Scientist: The starting design is an antibody Fv directed at an antibiotic biosynthesis monooxygenase from Nocardiopsis.

Target sequence: MAAETTTQRFAYVLTLQFPMGGMNHFISEATGILDVPTGHSRHVVYQEIRQSMINQAHRQGPAGPPSTIFFDLAPDTL

Starting design: VH: QVQLVQSGAEVKKPGASVKVSCKASGYYLEDYDLNWVRQATGQGLEWMGGMDPLDGSTGYAQKFQGRVTMTTNTAISTAYMELSSLRSEDTAVYYCVRVIYEEEGTRLHLALDPWGQGTLVTVSS VL: QSVLTQPPSASGTPGQRVTISCSGSSSNIGSNSVSWYQQLPGTAPKLLIYSNNKRPSGVPDRFSGSKSGTSASLAIGGLQSEDEADYYCAAEDSSSIAYEVFGGGTRLTVL

In silico complex, binder last:
């Protein structure tokens, strides 16, 4: 038997607004598919995605803490 | 430059408590989870627990449940770890470390970067 | 006690390639990515490899990581005297969601 952690597949969208200094902002949107371990809450997944997007933004240049514009996380099934 | 700077070494007696501070600079503390990891002399790394500074939620390793408290004051970019009822086996270097999540494929992957410089806590009579 | 198993020591001569193993279980390495940390004597650990095989900026490409099943490996090519350090593998453990587990560490000696 192959060893594995139980996961469930979700599709997500997270849109964040980053301040850039002065009155400038930029919008970043991530979308994708995640295999989420059983026991993770929607809130935990949101925070992990948000932290990943912040890390990506900081690699491209300075950015302040973002505001969340939109978040969706739903099973990847119709 | 992203940096975590910790408070200085402490000498404590058994039964006392210690509170180690960890000041973040170069990033906003509320943007990343923070972990605490300790290392006894000549020994390996031991995860103690972590917290999300945005909402204050914590998770502690079972070994430390009831003895450890992790808190933050985001206004001064500082996190704290308090360990009570100290014993000689608590003698160790204590590190704070930032949690990074990176999406790869369909999973979110965890790494720890950067680490604070460490705080030696010596427990002796 | 470490949850992940590493050899306690490894050695090589300058210019050689050294491999450090890390063995875990289905709940950690089998299901989650592996990171590696280098701890030079008297210093804090430093991130060396994340997401199984990725290097952060500033880490030379002679360091590489891999994962297969419930095991991971760190390879150091072109060994240099400054590589003498302790090396730790780490992974999330899904049986203890939100907790990270470490290997016991491998002391690398450059002869």
């Amino acid at each position: 038997m192959a060893a594995e952690t139980t996961t469930q597949r979700f599709a997500y969208v997270l849109t964040l607004q980053f301040p850039m200094g002065g009155m400038n902002h930029f919008i970043s949107e991530a979308t994708g598919i995640l295999d989420v371990p059983t026991g993770h809450s929607r809130h935990v997944v949101y925070q992990e995605i948000r932290q990943s997007m912040i890390n990506q933004a900081h690699r491209q240049g300075p950015a302040g803490p973002p505001s969340t514009i939109f978040f969706d996380l739903a099973p990847d099934t119709l | 430059q992203v940096q975590l700077v910790q408070s200085g070494a402490e000498v404590k007696k058994p039964g006392a408590s210690v509170k180690v501070s960890c000041k973040a600079s170069g990033y906003y503390l509320e943007d990343y989870d923070l972990n605490w990891v300790r290392q006894a002399t000549g020994q390996g790394l031991e995860w103690m627990g972590g917290m999300d500074p945005l909402d204050g939620s914590t998770g502690y390793a079972q070994k430390f449940q009831g003895r450890v408290t992790m808190t933050t004051n985001t206004a001064i970019s500082t996190a704290y770890m308090e360990l009570s009822s100290l014993r000689s086996e608590d003698t160790a270097v204590y590190y704070c470390v930032r949690v990074i999540y990176e999406e790869e494929g369909t999973r979110l992957h965890l790494a720890l970067d950067p680490w604070g410089q460490g705080t030696l806590v010596t427990v002796s009579s | 006690q470490s949850v992940l198993t590493q050899p306690p020591s490894a050695s090589g001569t300058p210019g050689q390639r050294v491999t450090i193993s890390c063995s875990g279980s289905s709940s950690n390495i089998g299901s989650n990515s592996v990171s590696w940390y280098q701890q030079l004597p008297g210093t804090a650990p430093k991130l060396l490899i994340y997401s199984n095989n990725k290097r952060p900026s500033g880490v030379p490409d002679r360091f590489s990581g891999s994962k297969s099943g419930t095991s991971a490996s760190l390879a150091i090519g072109g060994l240099q005297s400054e590589d003498e350090a302790d090396y730790y593998c780490a992974a999330e453990d899904s049986s203890s969601i939100a907790y990270e587990v470490f290997g016991g560490g491998t002391r690398l000696t450059v002869l």

How does it sit on the target?

Colleague: All structures and binding effects here are computed, not measured. H: and L: mark the binder's heavy and light chains, unprefixed residues are the target's, and numbering is sequential along each chain.

CDR-H1 lies against the target's helical Ile54, Asn55 and His58 and the loop at Gly64 and Pro65. CDR-H2 hydrogen bonds to His43 and Gln47. CDR-H3 spans helical residues from Glu48 to Arg59 and strand residues Tyr12 and Ile33 to Asp35. In the light chain, L:Ser31 hydrogen bonds to Thr5.

Scientist: Does H:aspartate 31 to asparagine weaken or strengthen the grip on the target?

Colleague: It weakens the predicted grip. H:Asp31 forms a salt bridge with target Arg50 and rests against Ile54 and Pro65. Asparagine keeps Ile54 and hydrogen bonds to the Ala63 backbone, but gives up the rest. H:Tyr32 also loses His58, and H:Ile100 loses Asn55, so the cost may reflect both the missing charge and disturbed neighbours.

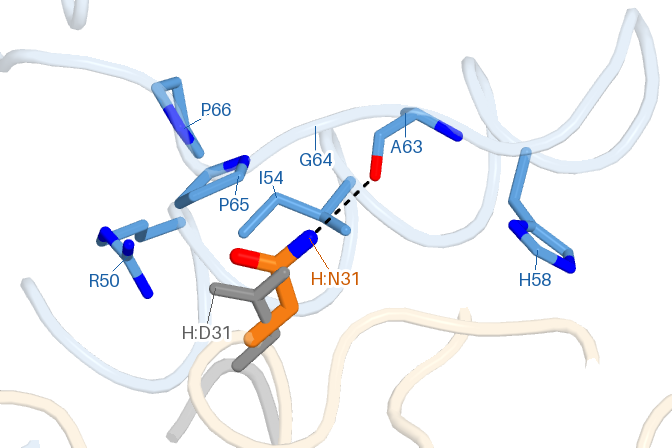
H:aspartate 31 to asparagine, with the old side chain gray, the new one orange, and target residues including Arg50, Ile54, Ala63 and Pro65 blue. The close-ups each come from a single predicted structure, whose polar contacts are dashed; the text follows the consensus of the predictions, so the two can differ.

Scientist: Is the H:threonine 106 to histidine mutant a stronger or weaker binder than the best design so far?

Colleague: Neither, it is predicted to be about on par, so threonine stays. H:Thr106 lies along target Ile33 to Asp35. Histidine keeps the backbone-to-backbone hydrogen bond with Asp35 and the Ile33 packing, trading the other contacts for a bond to the Ile33 backbone. Backbone pairing may matter more here than the side chain.

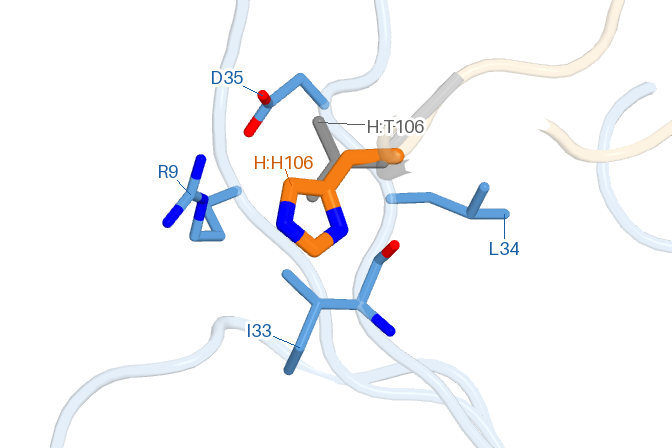
H:threonine 106 to histidine, with target Arg9, Ile33, Leu34 and Asp35.

Scientist: Is H:isoleucine 100 to lysine harmful or helpful?

Colleague: Very harmful, the prediction suggests. H:Ile100 sits against target Asn55, while the mutant has no reliable placement from which to read contacts. A long, charged side chain may be hard to accommodate where a compact hydrophobic one fits.

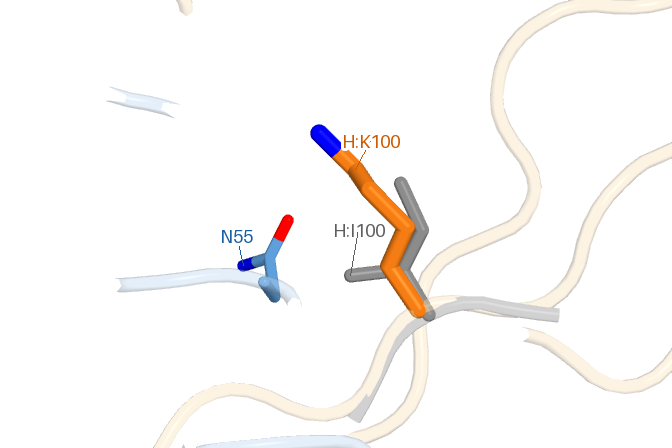
H:isoleucine 100 to lysine, with target Asn55.

Scientist: Does H:leucine 108 to tyrosine loosen or tighten the grip?

Colleague: It loosens the modelled grip greatly. H:Leu108 nestles among target Leu34, Glu48 and Ile49, where strand meets helix. How the mutant binds is uncertain, but an aromatic ring is plausibly too bulky for that space.

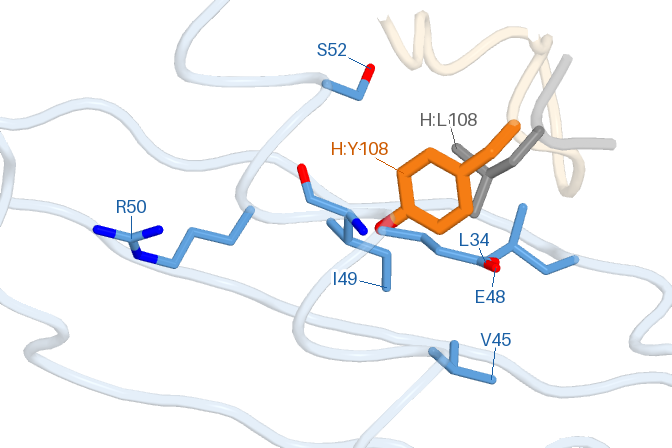
H:leucine 108 to tyrosine, overlaid on the earlier pose, with target residues including Leu34, Glu48 and Ile49.

Scientist: Take H:glutamate 30 to glutamine, H:aspartate 52 to asparagine, L:serine 26 to aspartate and L:serine 31 to valine together. Is that mutant stronger or weaker?

Colleague: Much weaker, as computed. Beforehand, H:Asp52 hydrogen bonds to target Gln47 and L:Ser31 to Thr5, while H:Glu30 only grazes Arg50 and Pro65, and L:Ser26 skims Ala3 to Thr5. Valine lacks serine's hydroxyl, which could matter, but the mutant's structure is unreliable and no single mutation can be blamed.

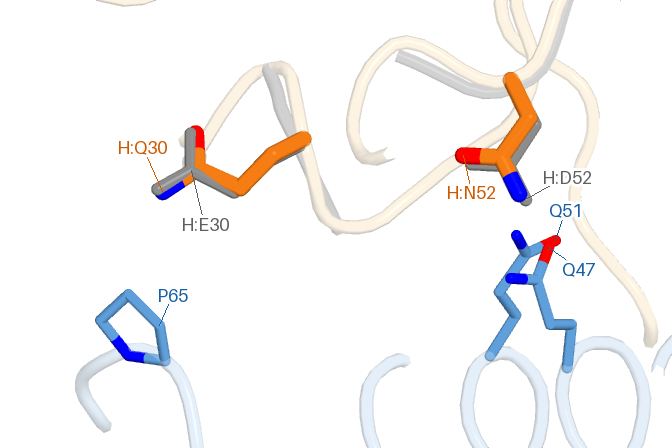
H:aspartate 52 to asparagine and H:glutamate 30 to glutamine, overlaid on the earlier pose, with target Gln47, Gln51 and Pro65.

Scientist: Does H:arginine 107 to proline harm or help?

Colleague: It is predicted to harm. H:Arg107 leans on target Asp35 and hydrogen bonds to its backbone. The mutant's contacts are unclear. Proline cannot donate a hydrogen bond and restricts the backbone, so it may distort the loop beside H:Thr106.

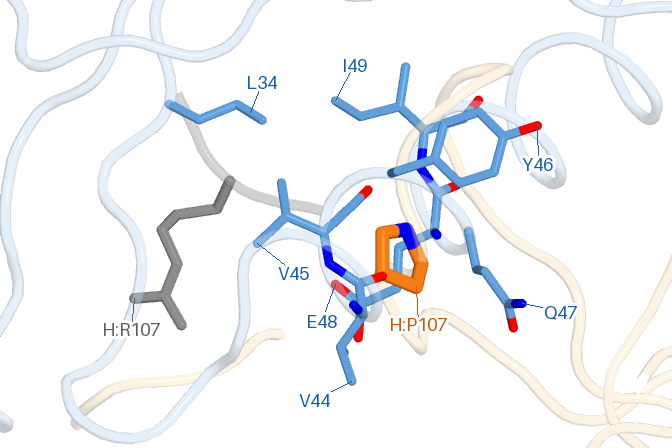
H:arginine 107 to proline, overlaid on the earlier pose, with target Leu34 and Val44 through Ile49.

Scientist: Does H:tyrosine 32 to arginine weaken or strengthen the hold?

Colleague: It weakens the predicted hold sharply. H:Tyr32 covers target Ile54, Asn55 and His58 and hydrogen bonds to His58. No dependable arrangement emerges for the mutant. A flexible, charged arginine probably cannot replace a flat ring against this helix.

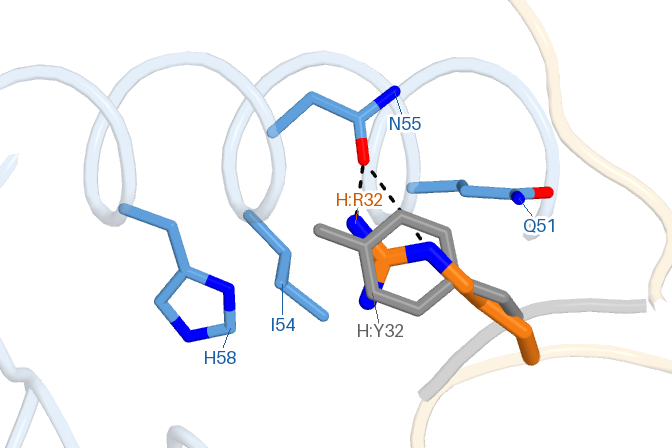
H:tyrosine 32 to arginine, with target Gln51, Ile54, Asn55 and His58.

Scientist: Is the H:glutamate 102 to asparagine mutant stronger or weaker than the best design so far?

Colleague: Weaker, by prediction, so the starting design still stands. H:Glu102 makes a salt bridge with target Arg59 and a hydrogen bond with Asn55. The mutant's position is in doubt, but a shorter, neutral side chain cannot keep the salt bridge, which is a likely cost.

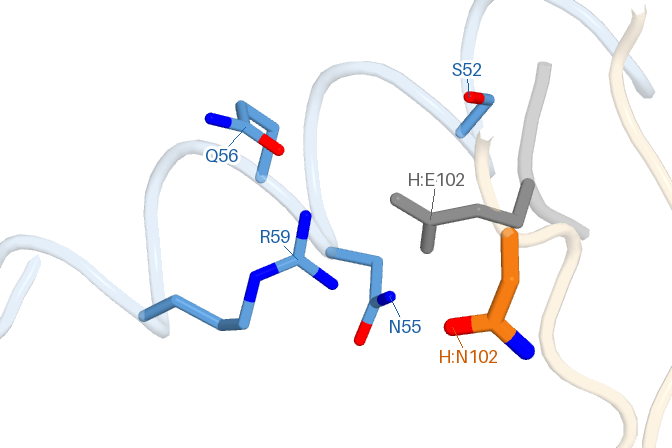
H:glutamate 102 to asparagine, overlaid on the earlier pose, with target Ser52, Asn55, Gln56 and Arg59.

Scientist: Is H:glutamate 103 to isoleucine harmful or helpful?

Colleague: Helpful, as modelled, and it is carried forward. H:Glu103 touches target Tyr12 and Leu34 and hydrogen bonds to Tyr12. Isoleucine instead fits against Tyr12, Ile49 and Ser52, keeping the backbone hydrogen bond to Ser52. This largely hydrophobic patch seems to prefer a nonpolar side chain to a carboxylate. The gain comes even though H:Arg107 loses its Asp35 contacts, suggesting those are dispensable.

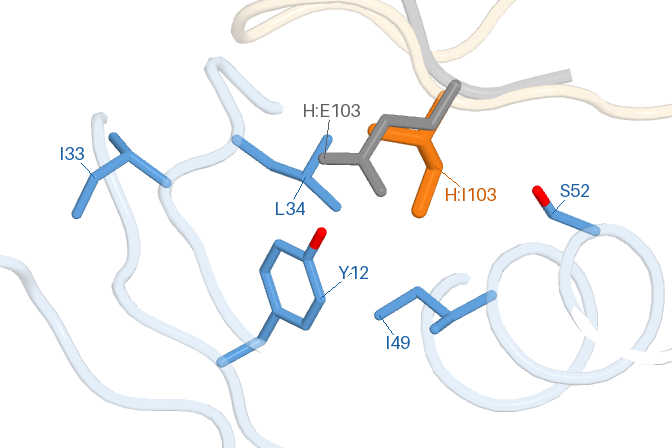
H:glutamate 103 to isoleucine, with target Tyr12, Ile33, Leu34, Ile49 and Ser52.

Scientist: Does H:tyrosine 101 to phenylalanine weaken or strengthen that design's grip?

Colleague: Neither, the predicted grip is essentially unchanged, and this mutant is set aside. H:Tyr101 lies over target Glu48, Gln51 and Ser52, and phenylalanine retains Glu48 and Gln51. The ring appears to do the work, with little help from the hydroxyl.

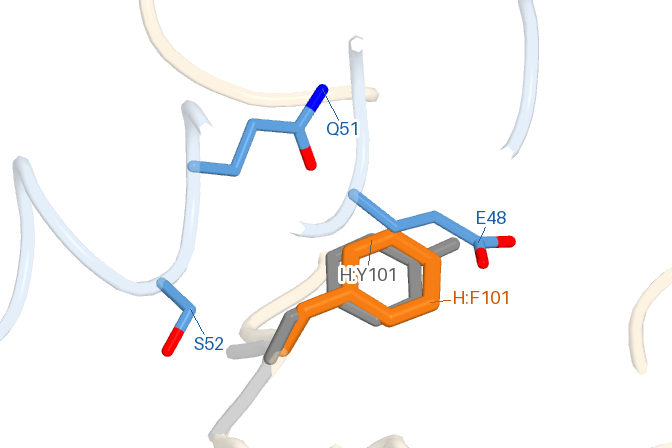
H:tyrosine 101 to phenylalanine, with target Glu48, Gln51 and Ser52.

Scientist: Is the H:leucine 108 to isoleucine mutant a stronger or weaker binder?

Colleague: It is predicted to be stronger, and becomes the best design so far. Going in, H:Leu108 packs only against target Glu48, whereas isoleucine reaches Leu34 as well. The two are equal in size, so branching nearer the backbone probably suits this space without adding tyrosine's bulk.

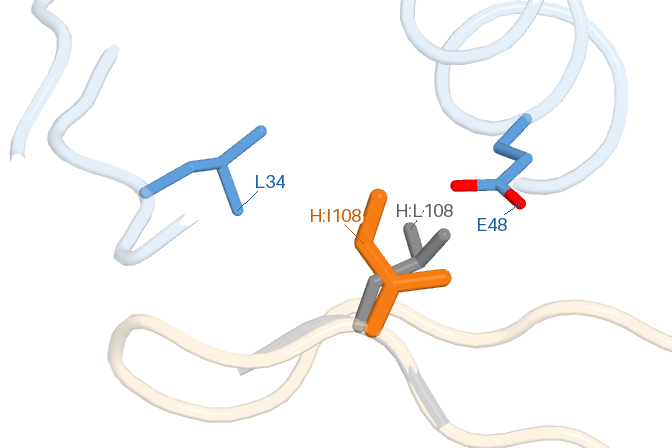
H:leucine 108 to isoleucine, with target Leu34 and Glu48.

Scientist: Is L:glutamate 92 to arginine harmful or helpful?

Colleague: Helpful, according to the prediction, and it is kept. L:Glu92 in CDR-L3 puts a negative charge close to target Glu48. Arginine forms a salt bridge with that same residue, so a likely repulsion becomes an attraction.

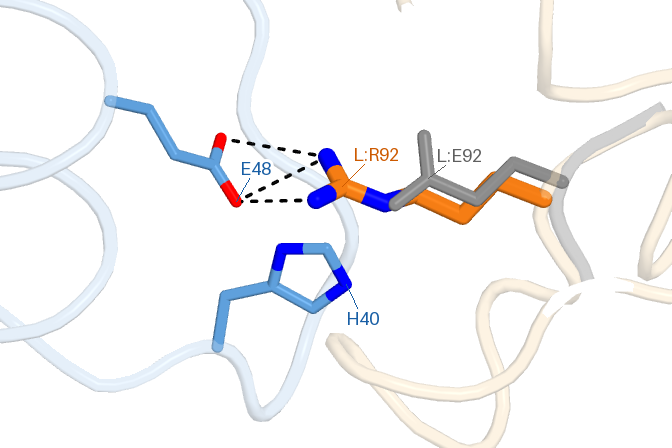
L:glutamate 92 to arginine, with target His40 and Glu48.

Scientist: Does H:tyrosine 28 to threonine loosen or tighten the hold?

Colleague: It loosens the computed hold, so tyrosine stays. H:Tyr28 rests on target Gly64 and Pro65, while threonine makes no lasting contact. H:Asp31 also loses Pro65, and H:Asp55 its hydrogen bond to His43. Aromatic rings pack well against proline, and threonine is probably too short to reach.

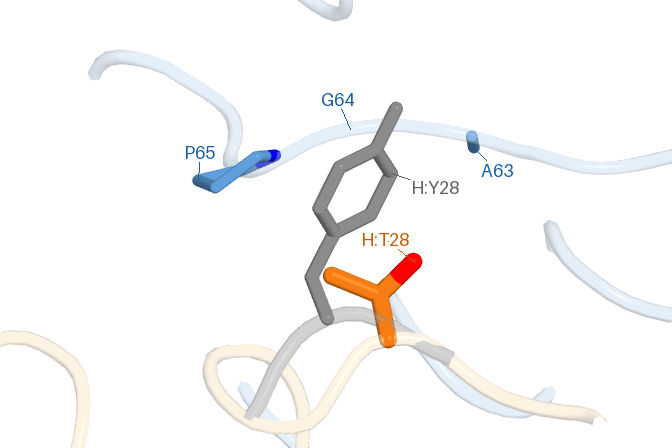
H:tyrosine 28 to threonine, with target Ala63, Gly64 and Pro65.

Scientist: Take H:aspartate 52 to glycine, H:isoleucine 100 to valine, H:tyrosine 101 to phenylalanine and L:asparagine 32 to tyrosine together. Is that mutant stronger or weaker?

Colleague: Stronger, as computed, and all four are carried forward. By this stage H:Asp52 only brushes target Gln47 and Gln51, and glycine makes no stable contact. H:Val100 settles against Asn55, which isoleucine now scarcely reaches. H:Phe101 covers Ser52 along with the Glu48 and Gln51 that tyrosine touches. L:Tyr32 grazes Pro37, where asparagine has no consistent contact. Closer packing on the helix may explain the gain, but no one mutation earns the credit, and phenylalanine alone is about neutral in the earlier background.

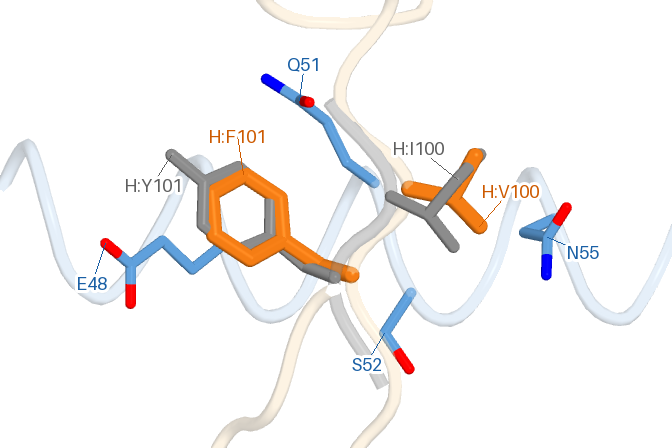
H:tyrosine 101 to phenylalanine and H:isoleucine 100 to valine, with target Glu48, Gln51, Ser52 and Asn55.

Scientist: Is H:isoleucine 108 to arginine harmful or helpful?

Colleague: Very harmful, by prediction, so isoleucine stays. H:Ile108 sits against target Leu34 and Glu48, and the mutant cannot be placed with any certainty. Although Glu48 offers an opposite charge, this spot seems to need compact hydrophobic packing, and L:Arg92 already pairs with that glutamate.

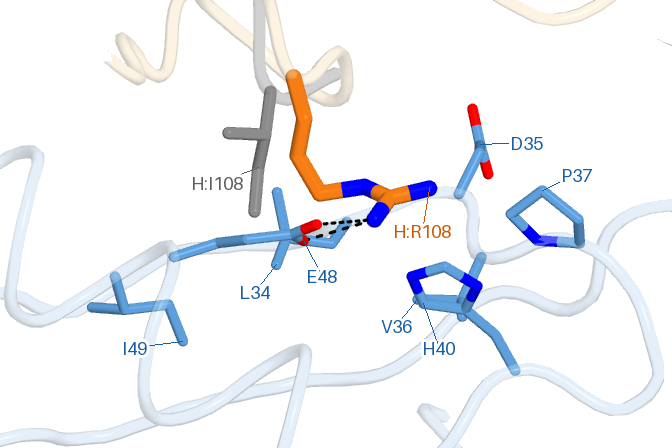
H:isoleucine 108 to arginine, with target residues including Leu34, Pro37, Glu48 and Ile49.

Scientist: Which design is best overall?

Colleague: The one carrying H:Gly52, H:Val100, H:Phe101, H:Ile103, H:Ile108, L:Tyr32 and L:Arg92. It is predicted to bind far better than the start, and its interface is modelled with confidence.

Final design: VH: QVQLVQSGAEVKKPGASVKVSCKASGYYLEDYDLNWVRQATGQGLEWMGGMGPLDGSTGYAQKFQGRVTMTTNTAISTAYMELSSLRSEDTAVYYCVRVVFEIEGTRIHLALDPWGQGTLVTVSS VL: QSVLTQPPSASGTPGQRVTISCSGSSSNIGSYSVSWYQQLPGTAPKLLIYSNNKRPSGVPDRFSGSKSGTSASLAIGGLQSEDEADYYCAARDSSSIAYEVFGGGTRLTVL

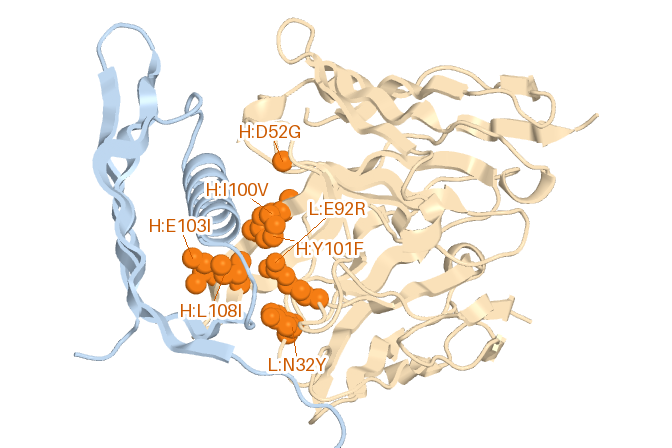
The whole final complex, with the target pale blue, the binder pale orange, and side chains that differ from the start as orange spheres.

Scientist: What does this target want from a binder?

Colleague: The predictions favor compact hydrophobic side chains where the target's strands meet its helical surface: H:Ile103 against Tyr12, Ile49 and Ser52, and H:Ile108 against Leu34 and Glu48. Valine or isoleucine at H:100 suits Asn55. They favor aromatic rings too, with H:Tyr28 on Gly64 and Pro65, H:Tyr32 on Ile54, Asn55 and His58, and either phenylalanine or tyrosine at H:101.

Charges do best when they complement the target's, as with H:Glu102 at Arg59 and L:Arg92 at Glu48. Aspartate is preferred to asparagine at H:31, though its Arg50 salt bridge is absent from the final model. H:106 pairs with the Asp35 backbone as either threonine or histidine.

The predictions argue against lysine at H:100, tyrosine or arginine at H:108, proline at H:107, giving up the rings at H:28 and H:32 or the charge at H:102, and leaving an acidic side chain at L:92 beside target Glu48.